# A nanobody against a MarR family regulator

The surface this nanobody covers is a patch of strands and loops bordered by helices, where acidic side chains lie among prolines and threonines. It belongs to a DNA-binding MarR family transcriptional regulator from Aurantimonas. All structures and outcomes here are computed predictions, untested by experiment.

Target sequence: MPKIKNPSTTQLLPKIFAINRSIRGLMGLKLAEIGLYPGQDELLLALSPETGTNVSRLADSLRIRPSTVSKMVRYLAAQGLVERAGDPHDARLTFICITPSGTEMQRRIKEVWQSIEQGFREMDDRNRVERDLRLIEEFLRKPRSSS

Starting nanobody: EVQLVESGGGVVQPGGSLRLSCAASGFTLSSYNVYWYRQAAGIERELIASISRSGRTNYVDSVKGRFTISRDNSENTMYLQMNSLRAEDTGLYYCARGFWVGGSSSYDDGILKFYWGQGTLVTVSS

Modelled complex:
Amino acid sequence: MPKIKNPSTTQLLPKIFAINRSIRGLMGLKLAEIGLYPGQDELLLALSPETGTNVSRLADSLRIRPSTVSKMVRYLAAQGLVERAGDPHDARLTFICITPSGTEMQRRIKEVWQSIEQGFREMDDRNRVERDLRLIEEFLRKPRSSS
Amino acid sequence: EVQLVESGGGVVQPGGSLRLSCAASGFTLSSYNVYWYRQAAGIERELIASISRSGRTNYVDSVKGRFTISRDNSENTMYLQMNSLRAEDTGLYYCARGFWVGGSSSYDDGILKFYWGQGTLVTVSS
């Protein structure tokens, strides 16, 4: 839809998609430099070194499917960044814990995120942009079938 | 009653060595992932080393090659061998066990928490 020629009917959705693609491209490049795929940064940042969680809670927190969380955890565990901790008395209770290496990766992820945020801090009209983004987020968070 | 008791801290010169012990009671150490943390003054506790139930070890970069975590299942004790100590290693060292805690059962809250020891102080100074 970005080929719409009539500016009086400007559509927000193509712009939002273009912004998302640009951010994902930038994040993908920077995350690849530290050995991560997009999405794994958010998963790792959701973990605390002093607590653990499970696939259900991560999926809810990240707003993605539990099966996607499970695949990411398997990959990150193979890299030594997270590990599963089972209850020795009930194998159904499995928690995901960050490892020491995982905490180092959290620091590197925060550095990547901060480098991008630095670019945003230098934008003209940053406060207006932030306000408009907040409005869009609130609109999209509205329950679809309730009011 | 689950308890973790750290010992072996002390004052040591840069380049020196210390071996910390974490004696566990009230549970079988080999059934759990267990951890070492350290806390310098004014800083949040840092997870620095772990040993999984299967014996897999993991370390932060700042201690790799200098610190070795191990355990002796017959004595129900975990160790942290610290070599080539530096001033930045100064702090209170804790061992911890991850576990599922709720009132009377692990189903109760679905939350992983840690049991902590009281800590043992390591001071690296000339």

Numbering runs sequentially along each chain rather than following an antibody scheme. Each candidate mutates the working design, the best binder so far, and is compared with it. Residues belong to the binder unless marked as the target's.

## The CDR loops and the target's prolines

Candidate 1. How is binding affected by tyrosine 32 to isoleucine with phenylalanine 114 to aspartate?

Result: Very negatively, in the prediction. Originally Tyr32 rests on target Pro88 and Phe114 on target Glu50, but the candidate cannot be placed reliably. Aspartate may repel Glu50, though either mutation could be responsible.

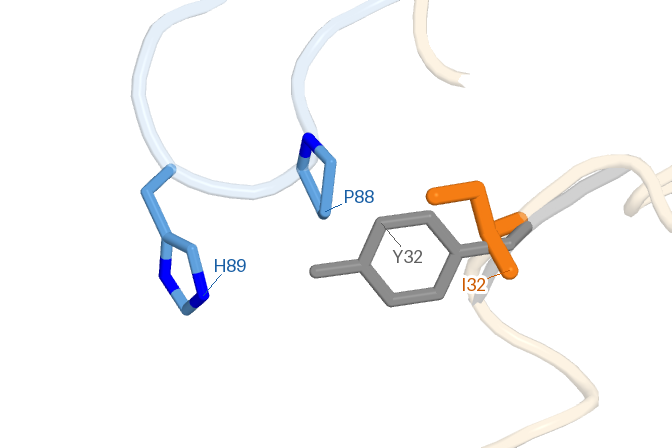
Tyrosine 32 to isoleucine, overlaid on the earlier pose, with the old side chain gray, the new one orange, and target Pro88 and His89 blue. Here and below, any dashes link polar atoms that lie close in one sampled model; the discussion ignores those that don't recur across predictions.

Candidate 2. Is arginine 56 to glutamine likely to strengthen binding?

Result: No, it is predicted to weaken it. Arg56 in CDR2 only grazes target Ala77 and Gly80, and glutamine makes no lasting contact. Asn33 gains a hydrogen bond to the backbone of target Arg84. These contacts do not explain the loss.

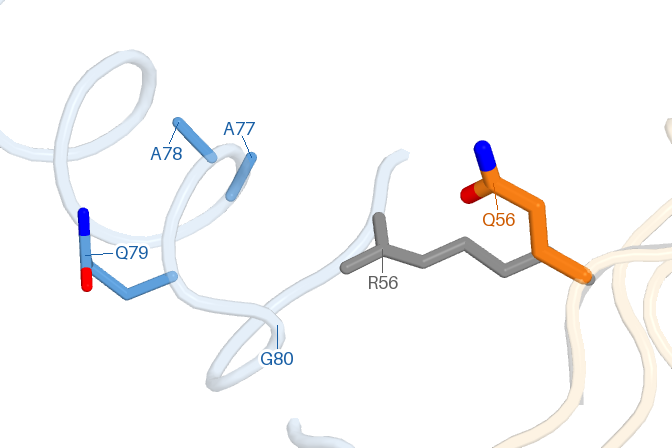
Arginine 56 to glutamine near target Ala77 and Gly80.

Candidate 3. Does serine 31 to leucine with serine 50 to phenylalanine compromise recognition of the target?

Result: Yes, predicted recognition is severely compromised. The serines lie against target Pro88 and Pro100 respectively, and the candidate finds no dependable pose. One or both sites may lack room for a bulky hydrophobic group.

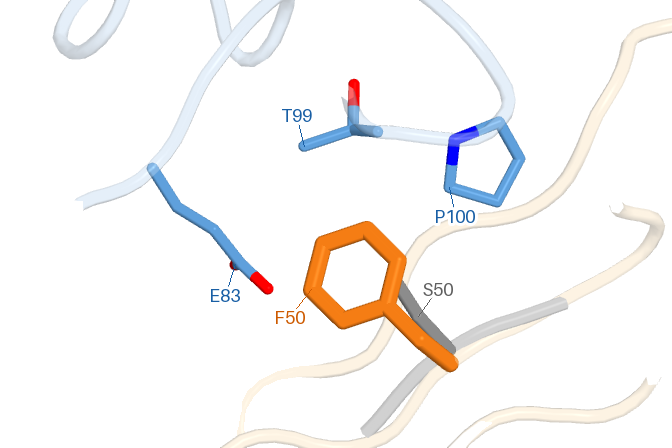
Serine 50 to phenylalanine, overlaid on the earlier pose, near target Glu83, Thr99 and Pro100.

Candidate 4. What is the net effect of serine 50 to arginine with asparagine 58 to glutamine?

Result: A net loss in predicted binding. Arg50 stays against target Pro100 and adds a salt bridge to target Glu83. Gln58 keeps asparagine's hydrogen bonds and adds one to target Thr99. However, Tyr59 loses its backbone bond to target Ser101, and Leu47 leaves target Pro49 as Tyr37 settles there. The longer side chains may displace their neighbors.

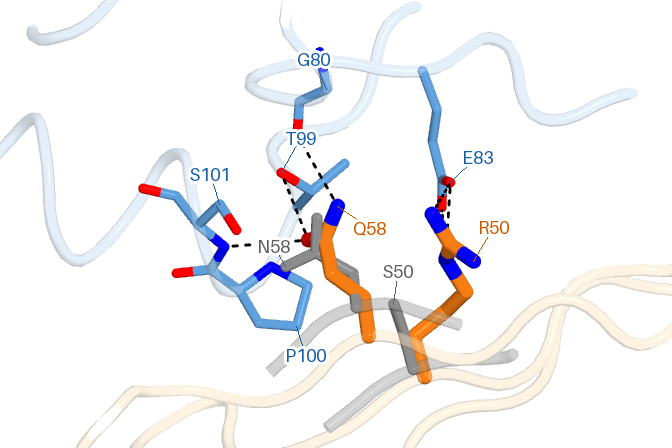
Serine 50 to arginine and asparagine 58 to glutamine near target Glu83, Pro100 and Ser101.

Candidate 5. How would you describe the impact of serine 52 to lysine with phenylalanine 114 to serine?

Result: Strongly negative, as modelled. Ser52 brushes target Glu83 and Phe114 covers target Glu50, whereas the candidate has no trustworthy pose. Serine may be too small to cover Glu50, but the lysine could also contribute.

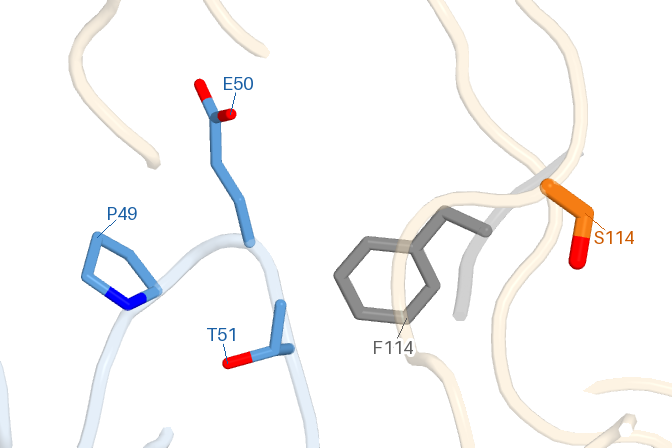
Phenylalanine 114 to serine near target Pro49, Glu50 and Thr51.

## Around target Ser101 and Phe95

Candidate 6. How is binding affected by asparagine 58 to aspartate?

Result: Positively, in the prediction, and this becomes the working design. Like asparagine, Asp58 in CDR2 hydrogen bonds to the side chain and backbone of target Ser101, but it trades a bond to target Gly80 for one to target Thr99. Tyr37 gains packing against target Pro49, while Tyr59 loses its bond to target Ser101. That serine lies near the start of a helix, where free backbone NH groups plausibly favor a negative charge.

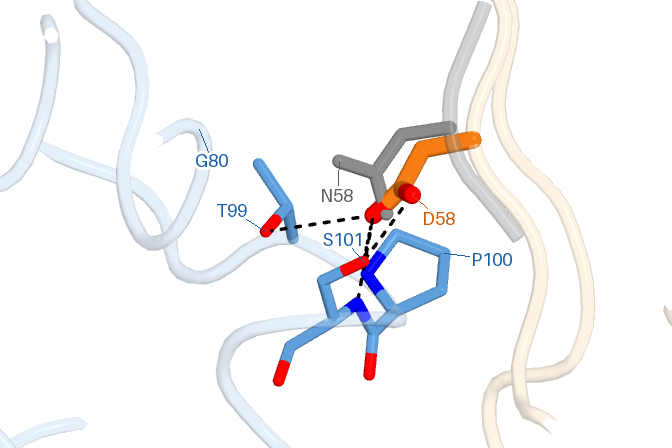
Asparagine 58 to aspartate near target Thr99, Pro100 and Ser101.

Candidate 7. Is serine 31 to aspartate with phenylalanine 99 to proline likely to strengthen binding?

Result: Yes, predicted binding improves, and both mutations carry forward. Position 31 gives up a glancing contact with target Pro88, while Pro99 meets target Cys97 where phenylalanine had no stable partner. The pose shifts: Ile111 reaches target Phe95 and Leu112 reaches target Thr53 and Arg57, as Tyr32 leaves target Pro88 and hydrogen bonds to target Glu83 disappear. Proline may reshape CDR3, though neither mutation is tested alone.

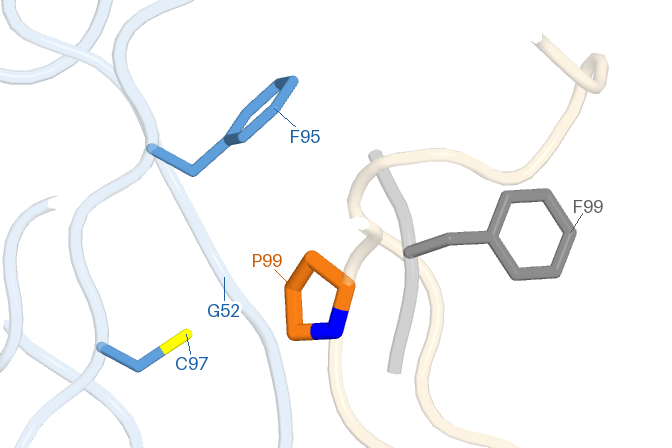
Phenylalanine 99 to proline near target Gly52, Phe95 and Cys97.

Candidate 8. Does tryptophan 100 to serine with aspartate 109 to asparagine compromise recognition?

Result: No, predicted recognition improves, and both join the working design. Trp100 only skims target Phe95, and Asp109 has no regular partner. Their replacements lightly touch target Asp87 and Arg57 respectively. Val101 gains a backbone hydrogen bond to target Asp87, and Asp31 and Tyr32 settle on target Pro88, although some CDR3 packing is lost. The benefit may come indirectly, from reseating the loops.

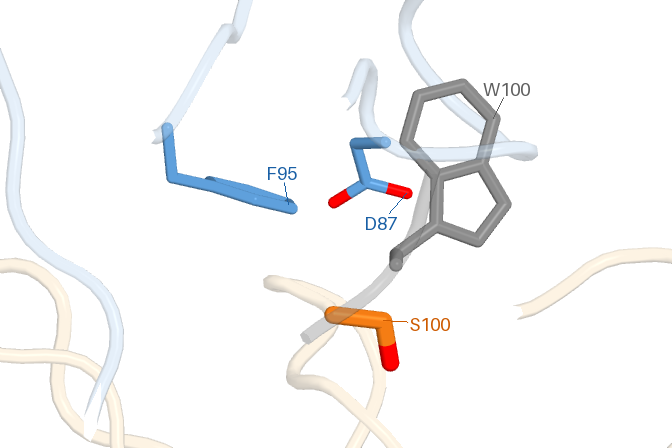
Tryptophan 100 to serine near target Asp87 and Phe95.

Candidate 9. What is the net effect of aspartate 58 to glutamate with phenylalanine 114 to tryptophan?

Result: A large net loss in predicted binding. Glu58 still bonds to the side chain of target Ser101, but not to its backbone or to target Thr99. The working design's salt bridge from Arg56 to target Glu83 also breaks. Trp114 keeps phenylalanine's contacts and adds a bond to the backbone of target Glu50. Glutamate may be too long for its site, though tryptophan could share the cost.

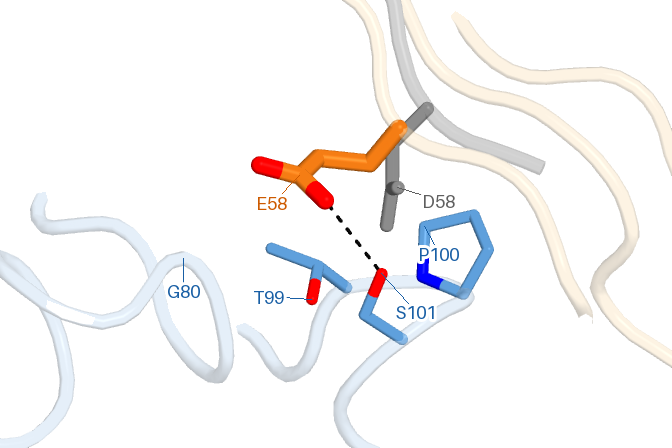
Aspartate 58 to glutamate near target Thr99, Pro100 and Ser101.

## CDR3 and CDR2 along the target's strands

Candidate 10. How would you describe the impact of asparagine 109 to proline with leucine 112 to histidine?

Result: Negligible, as modelled, so neither is kept. Pro109 drops a faint contact with target Arg57, which now forms a salt bridge with Asp108. His112 retains leucine's packing against target Phe95 and its backbone bond to target Gly52. That bond needs no particular side chain, which may explain the tolerance.

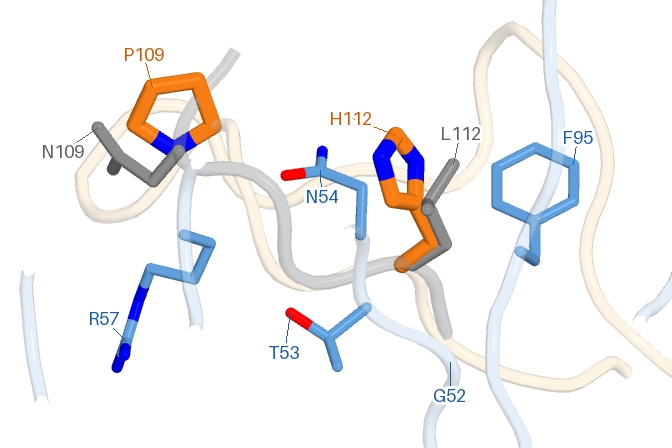
Asparagine 109 to proline and leucine 112 to histidine near target Gly52, Arg57 and Phe95.

Candidate 11. How is binding affected by aspartate 58 to tyrosine with isoleucine 111 to leucine?

Result: Very negatively, in the prediction. Tyr58 hydrogen bonds to target Glu83 but forfeits aspartate's bonds to target Thr99 and Ser101. Leu111 keeps target Arg57 and loses target Thr51. Packing against target Pro88 and the salt bridge from Arg45 to target Glu50 also vanish. Losing the aspartate's bonds is a plausible cause.

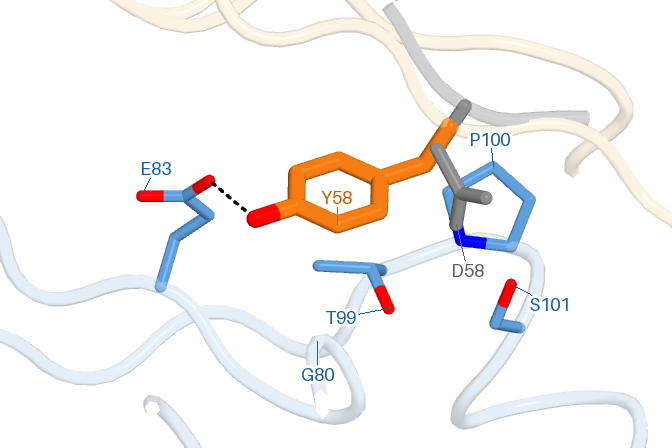
Aspartate 58 to tyrosine near target Glu83, Thr99 and Ser101.

Candidate 12. Is serine 52 to threonine likely to strengthen binding?

Result: No, it is predicted to be neutral, and serine stays. The extra methyl group turns a light touch on target Glu83 into packing, which apparently offers little beside a charged residue.

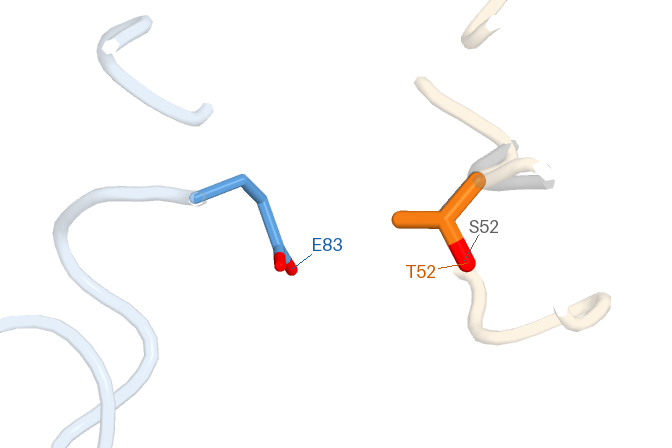
Serine 52 to threonine near target Glu83.

Candidate 13. Does leucine 112 to tyrosine compromise recognition?

Result: No, predicted recognition is essentially unaffected, and leucine stays. Tyr112 preserves the contacts with target Gly52 and Phe95, spreads onto target Thr53 and hydrogen bonds to target Asn54. More contacts bring no gain, suggesting again that the backbone bond matters more here.

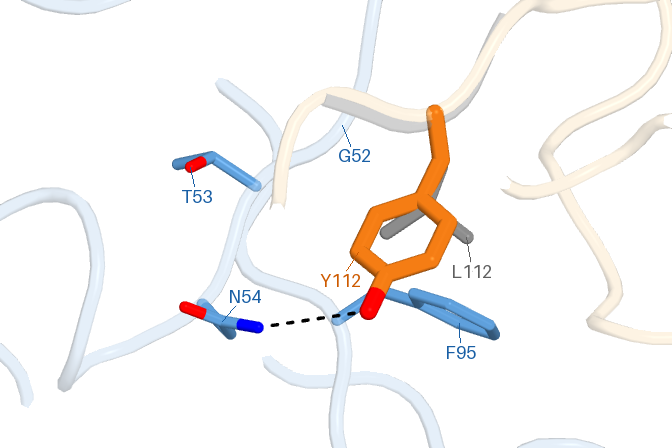
Leucine 112 to tyrosine near target Gly52, Asn54 and Phe95.

Candidate 14. What is the net effect of aspartate 31 to threonine with phenylalanine 114 to lysine?

Result: No net effect on predicted binding, so neither is kept. Thr31 still rests on target Pro88. Lys114 loses target Thr51 but lies along target Glu50 and Cys97, adding hydrogen bonds to the backbone of target Pro49 and Glu50. Its long, positive side chain may stand in for the ring on this acidic patch.

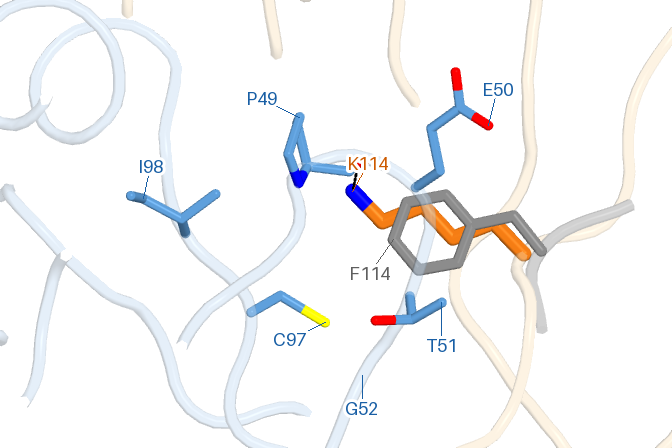
Phenylalanine 114 to lysine near target Pro49, Glu50 and Cys97.

## Around target Asp87, Pro100 and Thr51

Candidate 15. How would you describe the impact of arginine 53 to serine?

Result: Negligible, as modelled, and arginine stays. Arg53 in CDR2 only brushes target Gly86, and serine has no consistent contact, so there is probably little to lose.

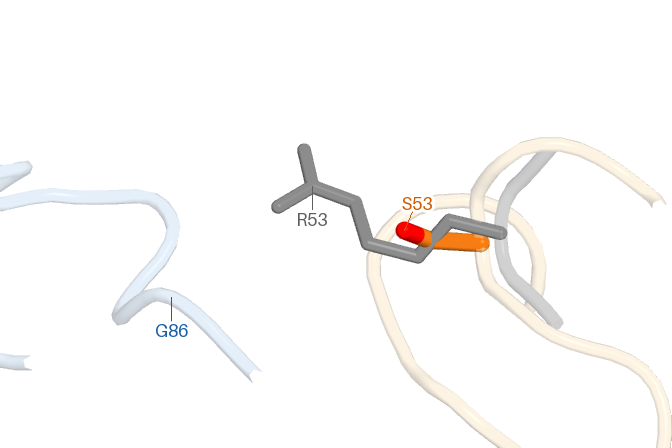
Arginine 53 to serine near target Gly86.

Candidate 16. How is binding affected by serine 100 to threonine?

Result: It isn't, really, in the prediction, and serine stays. A marginal contact with target Asp87 becomes a hydrogen bond, which may merely replace one with water.

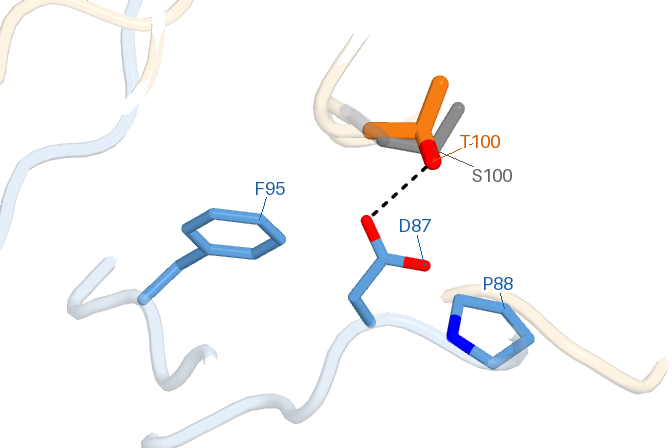
Serine 100 to threonine near target Asp87, Pro88 and Phe95.

Candidate 17. Is aspartate 58 to tyrosine with isoleucine 111 to tyrosine likely to strengthen binding?

Result: No, it is predicted to weaken it greatly. Tyr58 lies against target Gly80, Thr99 and Pro100 without aspartate's hydrogen bonds, and Arg56 loses its bridge to target Glu83. Tyr111 keeps target Thr51 but loses target Arg57. A large loss shared with candidate 11 points toward Tyr58, although position 111 changes in both.

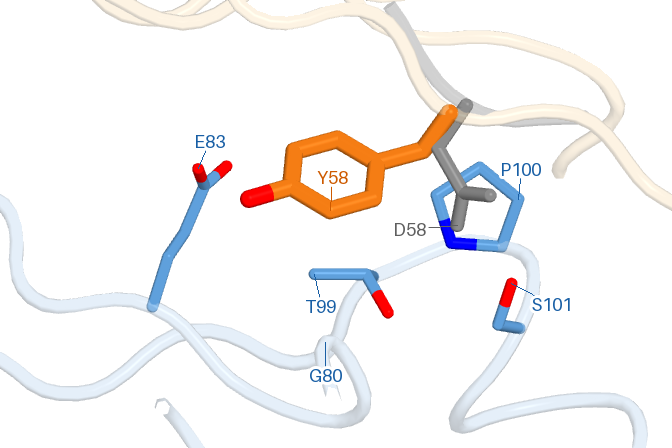
Aspartate 58 to tyrosine near target Gly80, Thr99 and Pro100.

Candidate 18. Does isoleucine 111 to leucine with phenylalanine 114 to tryptophan compromise recognition?

Result: Yes, predicted recognition is compromised. Leu111 exchanges target Thr51 for target Thr53, and Trp114 extends onto target Gly52. The backbones of Val101 and Gly110 lose their bonds to target Asp87 and Thr53 respectively, suggesting that the new shapes unsettle CDR3. The loss is smaller than when either mutation accompanies a replacement of Asp58.

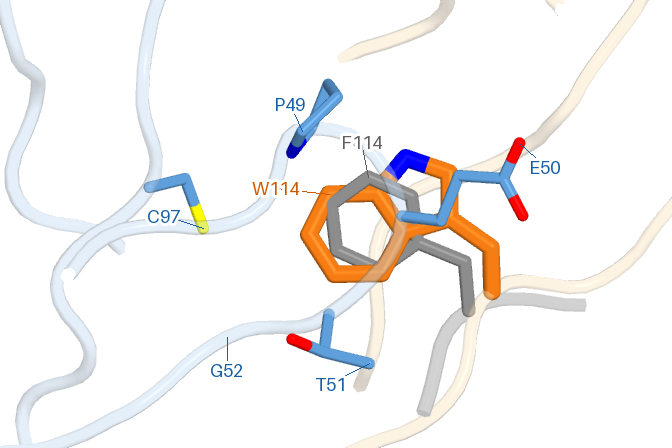
Phenylalanine 114 to tryptophan near target Glu50, Gly52 and Cys97.

## The whole interface

The best design is candidate 8, predicted to bind far better than the start. It carries serine 31 to aspartate, asparagine 58 to aspartate, phenylalanine 99 to proline, tryptophan 100 to serine and aspartate 109 to asparagine.

Final sequence: EVQLVESGGGVVQPGGSLRLSCAASGFTLSDYNVYWYRQAAGIERELIASISRSGRTDYVDSVKGRFTISRDNSENTMYLQMNSLRAEDTGLYYCARGPSVGGSSSYDNGILKFYWGQGTLVTVSS

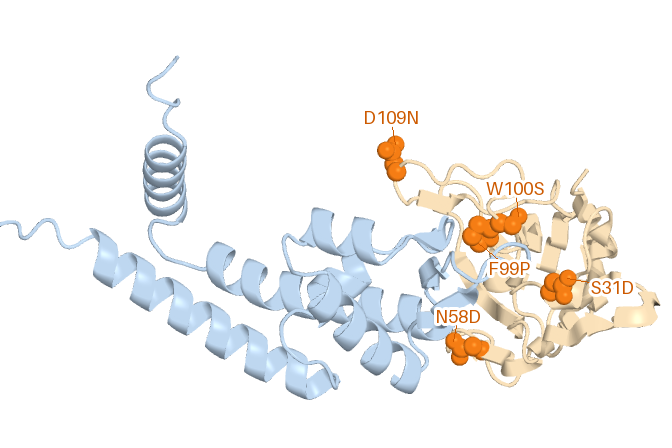
The final complex, with the target pale blue, the binder pale orange and the mutated side chains as orange spheres.

The predictions most clearly favor a short, acidic side chain at position 58, hydrogen bonded to target Thr99 and Ser101. Nearby, they favor keeping small Ser50 against target Pro100 and positive Arg56 beside target Glu83. The framework contributes too, though it is never mutated: Tyr37 and Leu47 cover target Pro49, while Arg45 and Asp61 pair with target Glu50 and Arg108 respectively.

In CDR3, the predictions favor proline at 99 and a small polar residue at 100, each introduced alongside another mutation, with isoleucine retained at 111. Position 112 bonds to target Gly52 through its backbone and accepts leucine, histidine or tyrosine. Position 114 appears to need enough length to cover target Glu50, as phenylalanine or lysine provides.

On the evidence of paired mutations, the changes to avoid are longer side chains at 58, bulk at 50, and aspartate, serine or tryptophan at 114. Extra contacts at 52, 100 or 112 bring no predicted gain by themselves.